# Shaping a nanobody against a GIY-YIG nuclease family protein

The surface covered by the nanobody was a largely helical patch, bordered by a strand and a loop, on a GIY-YIG nuclease family protein from Bacteroidota. All structures and outcomes described here were computed, and none was tested by experiment.

Target sequence: MKTKKELKDQYKQMEFPMGVFQVKCTVNEKVLVDNSVDIESKWNRHRMELKFGNHKNKDLQSDWNNYGEDKFVVETLSVLKKSEEENVNYNKELKALQNLIIEERKIENTY

Starting nanobody sequence: EVQLVESGGGLVQAGGSLRLSCVASGIDVRSNPLAWYRQPPGNERDWVATIIYRIERYADSVKGRFTVSRDNAKNTLYLQMNSLEPEDTATYYCWDANNKIWGQGTLVTVSS

A model of the two together, with the target as the first chain:
Amino acid sequence: MKTKKELKDQYKQMEFPMGVFQVKCTVNEKVLVDNSVDIESKWNRHRMELKFGNHKNKDLQSDWNNYGEDKFVVETLSVLKKSEEENVNYNKELKALQNLIIEERKIENTY
Amino acid sequence: EVQLVESGGGLVQAGGSLRLSCVASGIDVRSNPLAWYRQPPGNERDWVATIIYRIERYADSVKGRFTVSRDNAKNTLYLQMNSLEPEDTATYYCWDANNKIWGQGTLVTVSS
């Protein structure tokens, strides 16, 4: 039988691969809110684009160049669990979830 | 044209229950993410509950007391409110995340 602490620790270790996340500049608290069926992969894509200087968001690119990578963190805002149904349009679901999270949290300081 | 029409508000005693309805037109409640918000008198609009596909989300202040649900045949979103407290007094709004459309609101007053 697991204690409350053991259950809490198990939950914290759950993998949440799909959902809504943000890339946050810790200097100015500005965020880029995004979504992905694979958050880790999408963050790696953002990070590589920023390192090579070709990210489409020019304000984010500028802050990245000025403050450096160690001033940026990635945070999962909400997880979307995979469905057992076939042919689910996860991109549509993720976009809707992102809109909801932005409104729920009143996210305004964005790239 | 998307429209959301809330109903079911009214005066209820503390500890009581009330079910709000949001009838949608121009969208399908099963495939569109919808949410309940509330605006207490003289305050900002606060998030209450969200239903999105297979997920229900609740504000901490209402967890265990409120339940969001859908009736696809009636194209209606519901908010079941139990164990109501005077602090739940507010105008309750239905919101469509995709179209960013609000309903007109329905007033809930909880008396002590």
């Amino acid at each position: 039988m697991k204690t409350k602490k053991e259950l809490k620790d198990q939950y914290k270790q759950m993998e949440f691969p799909m959902g809504v996340f943000q890339v946050k500049c810790t200097v100015n608290e500005k965020v880029l809110v995004d979504n992905s069926v694979d958050i880790e992969s999408k963050w790696n894509r953002h990070r590589m684009e920023l390192k090579f200087g070709n990210h489409k968001n020019k304000d984010l690119q500028s802050d990245w160049n000025n403050y450096g990578e160690d001033k940026f963190v990635v945070e999962t805002l909400s997880v979307l669990k995979k469905s057992e149904e076939e042919n689910v349009n996860y991109n549509k679901e993720l976009k809707a979830l992102q809109n909801l999270i932005i409104e729920e949290r009143k996210i305004e300081n964005t790239y | 044209e998307v429209q959301l029409v809330e109903s079911g508000g009214g005066l209820v005693q503390a500890g009581g229950s009330l079910r709000l309805s949001c009838v949608a037109s121009g969208i399908d409640v099963r495939s569109n993410p919808l949410a309940w918000y509330r605006q207490p008198p003289g305050n900002e609009r606060d998030w209450v509950a969200t239903i999105i596909y297979r997920i229900e989300r609740y504000a901490d202040s209402v967890k265990g007391r409120f339940t969001v649900s859908r009736d696809n045949a009636k194209n209606t979103l519901y908010l079941q409110m139990n164990s109501l407290e005077p602090e739940d007094t507010a105008t309750y709004y239905c919101w469509d995340a995709n179209n960013k459309i609000w309903g007109q609101g329905t007033l809930v007053t909880v008396s002590s």

Residues are numbered sequentially along each chain, rather than by an antibody convention. Every edit was made in the nanobody, and each variant was built from and compared with the best design so far, the incumbent. The starting design, which the model could not place reliably on the target, was the first incumbent.

## The CDR2 loop

The first variant changed tyrosine 53 to phenylalanine and arginine 54 to histidine, two CDR2 residues with no dependable contacts as yet. It came out behind in the prediction. Its placement was also uncertain, so no contact could explain the difference.

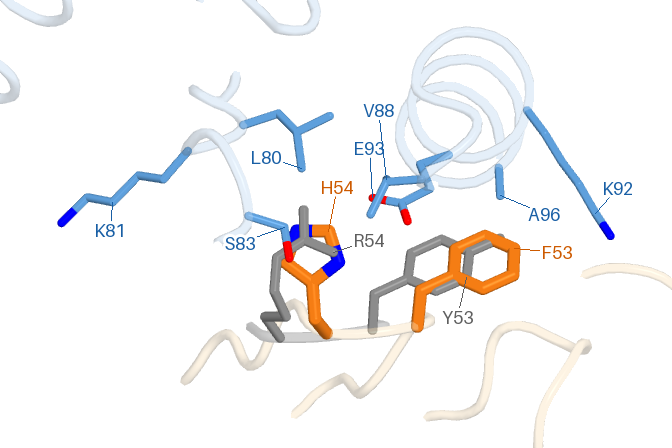
Tyrosine 53 to phenylalanine and arginine 54 to histidine near target Lys81 and Glu93, with old side chains gray, new ones orange and target residues blue. Dashes in these pictures mark polar contacts in a single prediction; some don't hold up in repeat predictions, and the text doesn't count them.

Isoleucine 52 to phenylalanine and isoleucine 55 to alanine were tried in the same unplaced loop. This variant was a far better predicted binder and became the incumbent. The binder's Phe52 lay against target Ala96, Leu97 and Leu100, while its Ala55 touched target Leu97. A large hydrophobic side chain paired with a small one probably let the loop settle on this nonpolar helical face, although neither edit was tested alone.

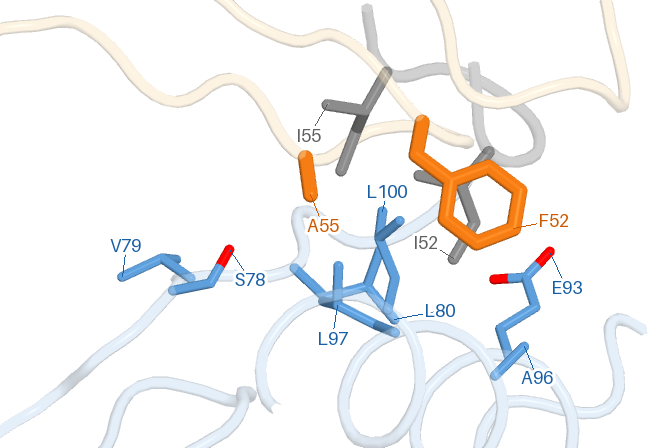
Isoleucine 52 to phenylalanine and isoleucine 55 to alanine beside target Ala96, Leu97 and Leu100.

## CDR3 and the flank of CDR2

Tyrosine 58 to leucine in CDR2 was combined with alanine 97 to tyrosine in CDR3. Neither old residue made lasting contact with the target. The pair was expected to help, and both edits were carried forward. The binder's Leu58 still made no stable contact, but its Tyr97 rested on target Leu100 and Glu104 and hydrogen bonded to the glutamate. Binder Trp47 also gained a hydrogen bond to Glu104, and binder Ala55 reached target Leu80. Tyrosine plausibly suited this boundary between nonpolar and acidic surface, though its contribution was not isolated.

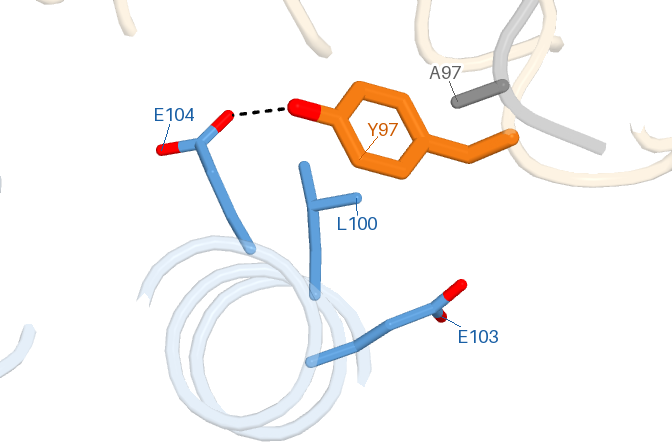
Alanine 97 to tyrosine beside target Leu100, Glu103 and Glu104.

Another variant changed arginine 57 to phenylalanine and tyrosine 97 to phenylalanine. The arginine had lain against target Ser78 and Ile101 and formed a salt bridge with Glu104, despite the like charge of Arg105 nearby. The tyrosine had supplied its hydrogen bond to Glu104. By the model, the variant was far less likely to bind. Both new rings packed against the target, but neither could offer Glu104 a polar partner, a likely cost for a partly covered carboxylate.

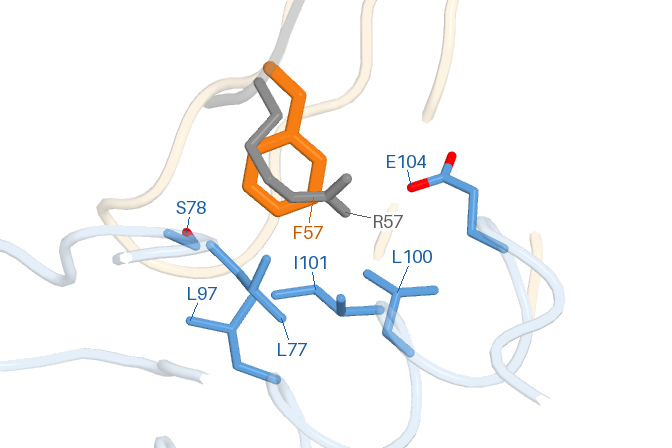
Arginine 57 to phenylalanine near target Ser78, Ile101 and Glu104.

Glutamate 56 to tyrosine replaced a CDR2 residue that only grazed target Lys81. The edit was expected to hurt badly. The tyrosine found no consistent contact. Lost attraction to the lysine or an altered loop shape may have mattered, but the contacts did not account for so large an effect.

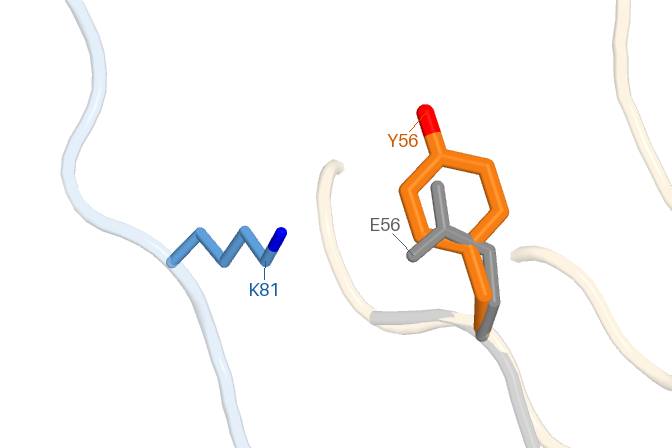
Glutamate 56 to tyrosine near target Lys81.

Tyrosine 53 to glutamate was paired with tyrosine 97 to lysine. The former tyrosine had leaned on target Glu93, and the latter on Leu100 and Glu104. The result was a poorer predicted binder. The binder's Glu53 put a negative charge beside Glu93, while its Lys97 formed a salt bridge with target Glu103. Binder Lys100 lost its own bridge to Glu103, and binder Trp47 its bond to Glu104. Repulsion and a mere exchange of salt bridges could both have contributed.

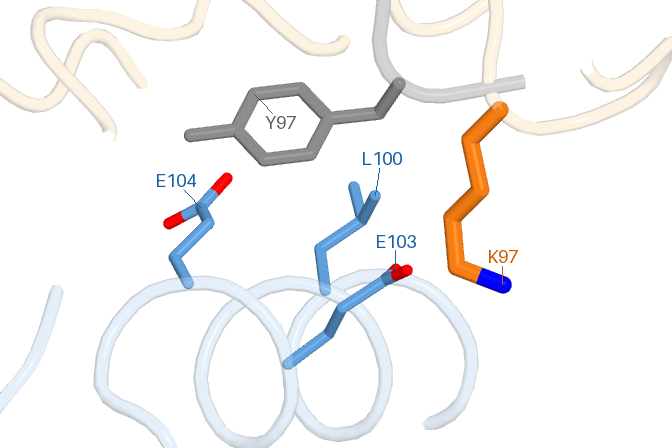
Tyrosine 97 to lysine beside target Leu100, Glu103 and Glu104.

Arginine 54 to leucine and lysine 100 to arginine altered two basic residues. The arginine had run along the target loop from Leu80 to Ser83, hydrogen bonding to the Lys81 backbone and forming a salt bridge with Glu93. The lysine had paired with target Glu103. This variant fell far behind in the prediction. The binder's Arg100 preserved the Glu103 bridge, whereas its Leu54 kept the bond between backbones but lost the side-chain hydrogen bond and salt bridge. Position 54 was therefore the likelier cause.

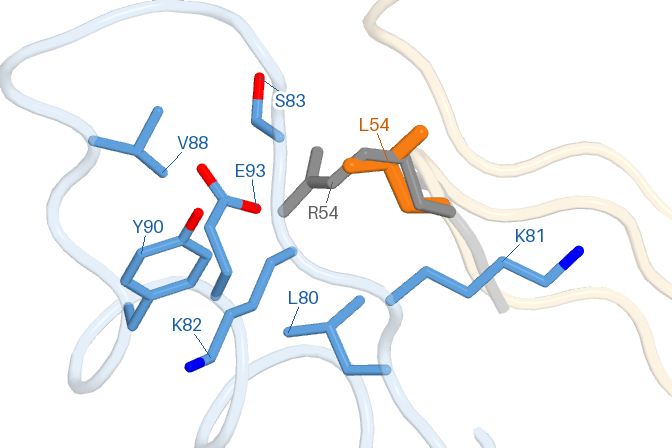
Arginine 54 to leucine near target Leu80, Lys81, Ser83 and Glu93.

## CDR1 and CDR2 along the target helix

Proline 33 to glutamine changed a CDR1 residue that sat against target Leu100. The variant was a much poorer predicted binder. Glutamine still touched Leu100, but binder Arg54 lost its backbone-to-backbone bond with target Lys81, and binder Ala55 left target Leu80. The compact, rigid proline may have helped to seat the neighboring loop.

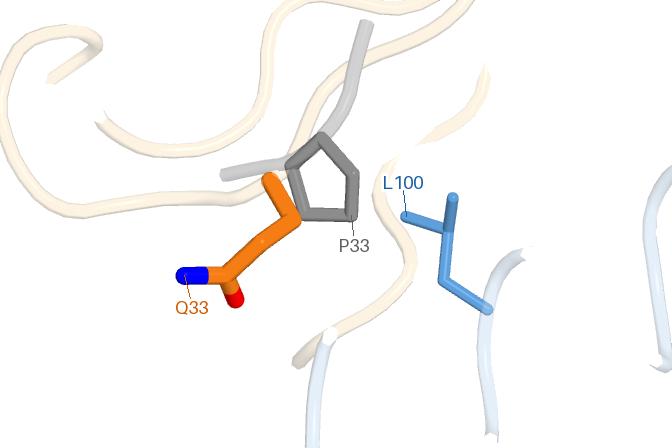
Proline 33 to glutamine beside target Leu100.

Tyrosine 53 to leucine came with alanine 55 to isoleucine, which restored a starting residue. The tyrosine had touched target Glu93, and the alanine target Leu80 and Leu97. Together the edits were expected to hurt considerably. Both replacements kept those partners, yet binder Arg54, between them, lost its packing against target Leu80 and Lys81 and its backbone-to-backbone bond. Extra bulk at position 55 may have displaced the loop, though the edit at 53 could have shared the blame.

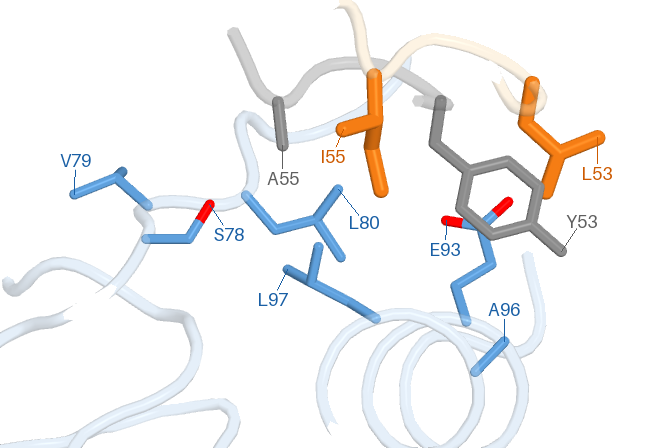
Alanine 55 to isoleucine and tyrosine 53 to leucine near target Leu80, Glu93 and Leu97.

Threonine 50 to isoleucine replaced a CDR2 residue that hydrogen bonded to target Glu104. The model made binding much less likely. Isoleucine touched target Leu100 instead, binder Trp47 lost its bond to Glu104, and binder Arg57 lost its packing on target Ser78 and Ile101. A small hydroxyl-bearing side chain apparently supported the whole arrangement around the glutamate.

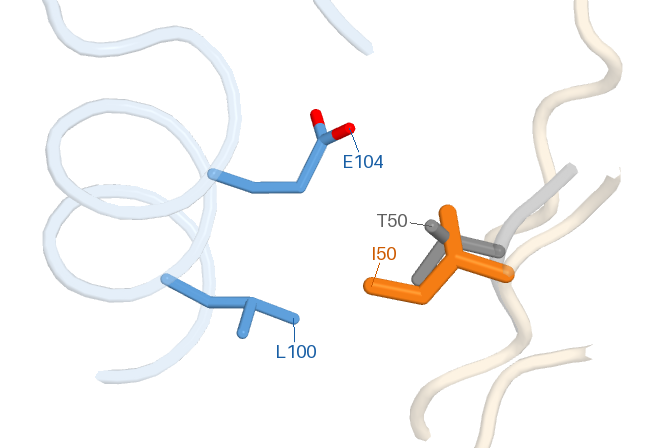
Threonine 50 to isoleucine beside target Leu100 and Glu104.

Tyrosine 53 to arginine and arginine 54 to tyrosine exchanged neighbors that had both contacted target Glu93, the arginine also gripping the loop around Lys81. The swap came out far behind in the prediction. The binder's Arg53 took over the Glu93 salt bridge, and its Tyr54 reached target Val88 and hydrogen bonded to Glu85. However, the side-chain bond to the Lys81 backbone disappeared, as did binder Trp47's bond to target Glu104. Where the charge sat evidently mattered more than simply retaining it.

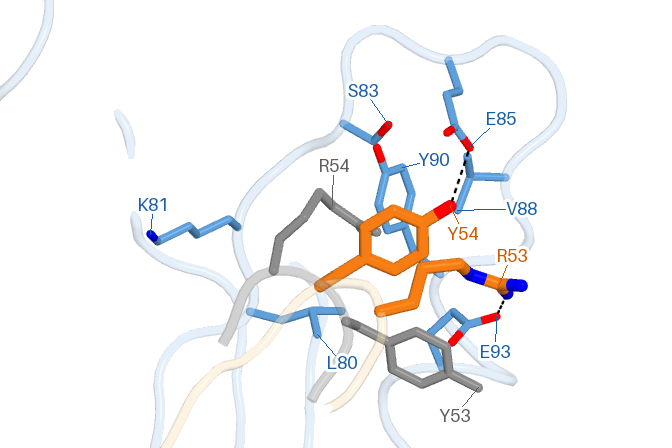
Arginine 54 to tyrosine and tyrosine 53 to arginine near target Lys81, Glu85, Val88 and Glu93.

## Around the target's Leu100 and Glu104

Tyrosine 97 to arginine, made alone, replaced the ring that covered target Leu100 and bonded to Glu104. It gave a poorer predicted binder. Arginine kept the Leu100 contact but paired with target Glu103, and binder Lys100 lost its bridge there. As with lysine, a positive charge seemed to compete for an acid that already had a partner while abandoning Glu104.

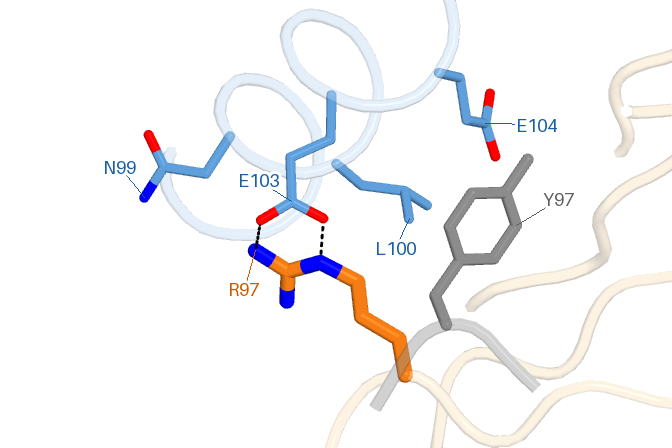
Tyrosine 97 to arginine near target Leu100, Glu103 and Glu104.

Phenylalanine 52 to tyrosine and tyrosine 53 to phenylalanine moved a hydroxyl between adjacent rings. The first ring had covered target Ala96, Leu97 and Leu100, and the second had touched Glu93. By the model, this variant was much less likely to bind. The binder's Phe53 added contact with Ala96, but its Tyr52 retained only Leu100, and its Tyr97 lost the bond to target Glu104. The hydroxyl at 52 probably fitted the nonpolar patch poorly, although the edits were not separated.

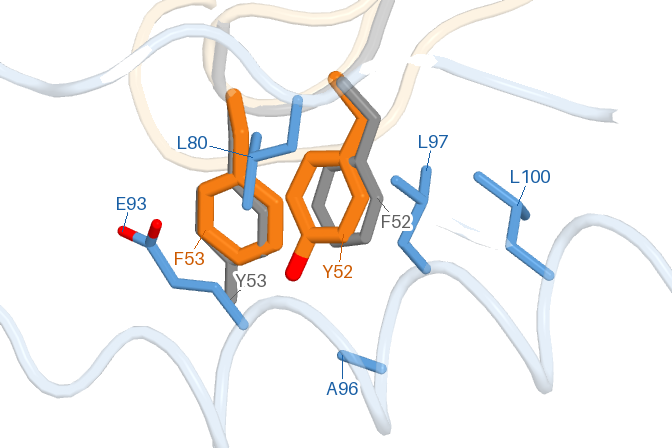
Phenylalanine 52 to tyrosine and tyrosine 53 to phenylalanine near target Glu93, Ala96, Leu97 and Leu100.

Threonine 50 to asparagine and arginine 54 to tyrosine altered the partner of target Glu104 and that of Lys81 and Glu93. The combination was expected to hurt severely. The model could no longer place the nanobody reliably, so no new contacts could be read. Disturbing both polar anchors at once may have been responsible.

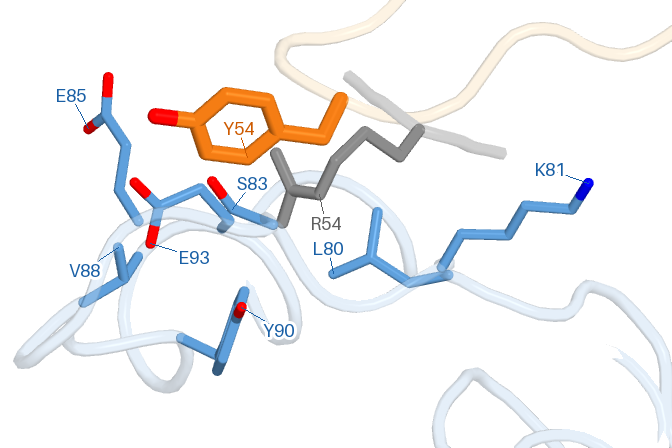
Arginine 54 to tyrosine near target Leu80, Lys81 and Glu93.

Tyrosine 97 to leucine again replaced the residue spanning target Leu100 and Glu104. The variant was a far poorer predicted binder. Leucine touched only Leu100, and binder Arg54 lost contact with target Leu80. Hydrophobic contact alone appeared insufficient here. Arginine, with the milder penalty, had at least found an acidic partner.

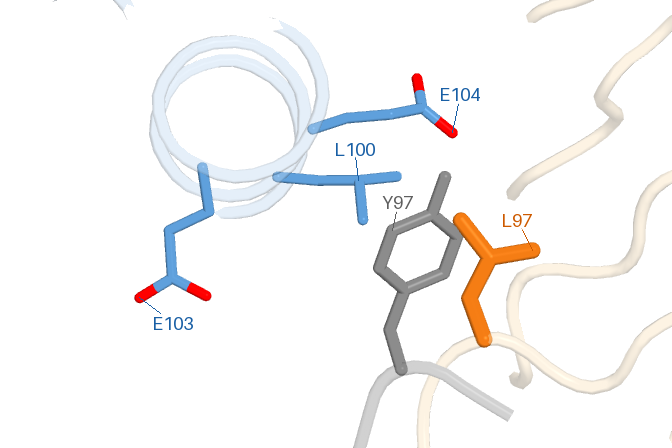
Tyrosine 97 to leucine beside target Leu100, Glu103 and Glu104.

Phenylalanine 52 to leucine changed the side chain lying on target Ala96, Leu97 and Leu100. This variant came out ahead in the prediction and became the incumbent. Leucine kept all those partners, and binder Tyr53 gained contact with Ala96. The smaller side chain probably filled the patch while letting its neighbor approach more closely.

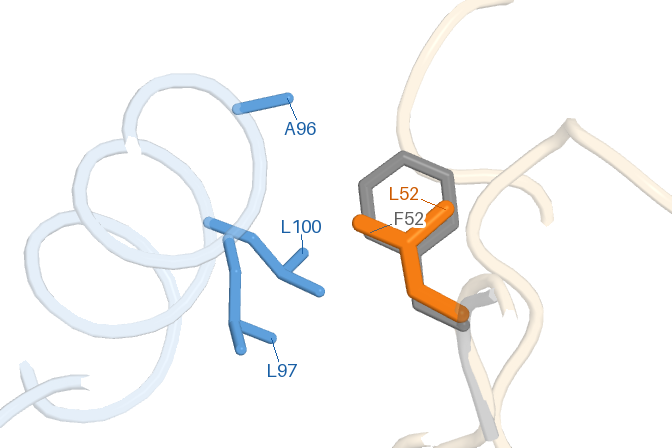
Phenylalanine 52 to leucine against target Ala96, Leu97 and Leu100.

Threonine 50 to glycine and arginine 57 to glutamate replaced two partners of target Glu104, the arginine also lying near target Arg105. The model judged binding far less likely. Glycine made no lasting contact, while the binder's Glu57 formed a salt bridge with Arg105 and a hydrogen bond with target Ser78. Binder Tyr37 picked up a bond to Glu104. These gains apparently could not make up for the partners that Glu104 had lost.

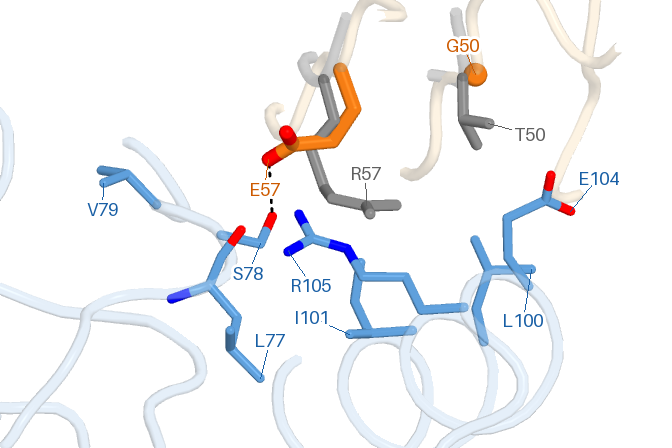
Arginine 57 to glutamate and threonine 50 to glycine near target Ser78, Glu104 and Arg105.

Leucine 52 to valine was combined with tyrosine 97 to leucine. The old leucine had covered target Ala96, Leu97 and Leu100, and the tyrosine Leu100 and Glu104. The variant came out far behind in the prediction. Each replacement touched only Leu100. Valine seemed too short to span the patch, but the edit at 97 had been very costly alone, so valine's share remained uncertain.

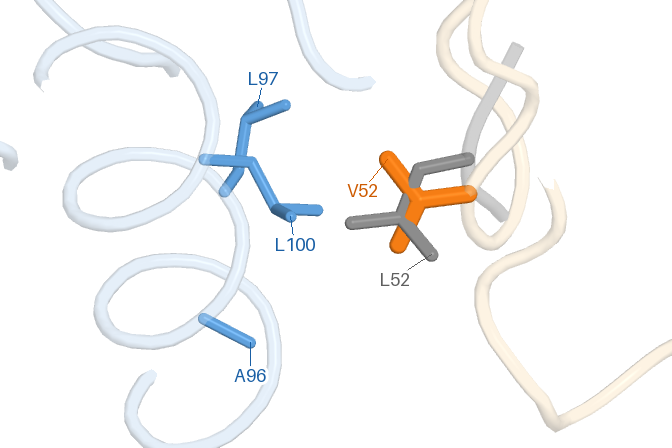
Leucine 52 to valine beside target Ala96, Leu97 and Leu100.

## The interface as a whole

The best design carried isoleucine 52 to leucine (by way of phenylalanine), isoleucine 55 to alanine, tyrosine 58 to leucine and alanine 97 to tyrosine. It was a far better predicted binder than the start, with a confidently modelled interface.

Final nanobody sequence: EVQLVESGGGLVQAGGSLRLSCVASGIDVRSNPLAWYRQPPGNERDWVATILYRAERLADSVKGRFTVSRDNAKNTLYLQMNSLEPEDTATYYCWDYNNKIWGQGTLVTVSS

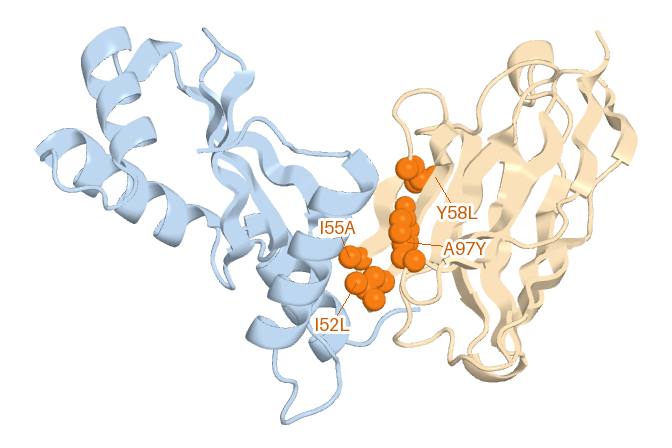
The whole final complex, with the target pale blue, the binder pale orange and side chains that differ from the start as orange spheres.

The predictions favored a closely fitted hydrophobic center on target Ala96, Leu97 and Leu100. In the binder, this meant leucine at 52, a small alanine at 55 and proline at 33, with Tyr53 alongside. Polar anchors flanked that center. Binder Arg54 held the target's Lys81 backbone and Glu93, while binder Trp47, Thr50, Arg57 and Tyr97 surrounded target Glu104, and binder Lys100 paired with target Glu103. The model also preferred glutamate to tyrosine at binder position 56, for unclear reasons.

The predictions argued against trading Glu104's polar partners for hydrophobic contact, replacing the binder's Arg54 or putting a competing positive charge at its position 97. More tentatively, since these edits came in pairs, they disfavored bulk at binder position 55, an acid at 53, and either a hydroxyl-bearing ring or a short side chain at 52.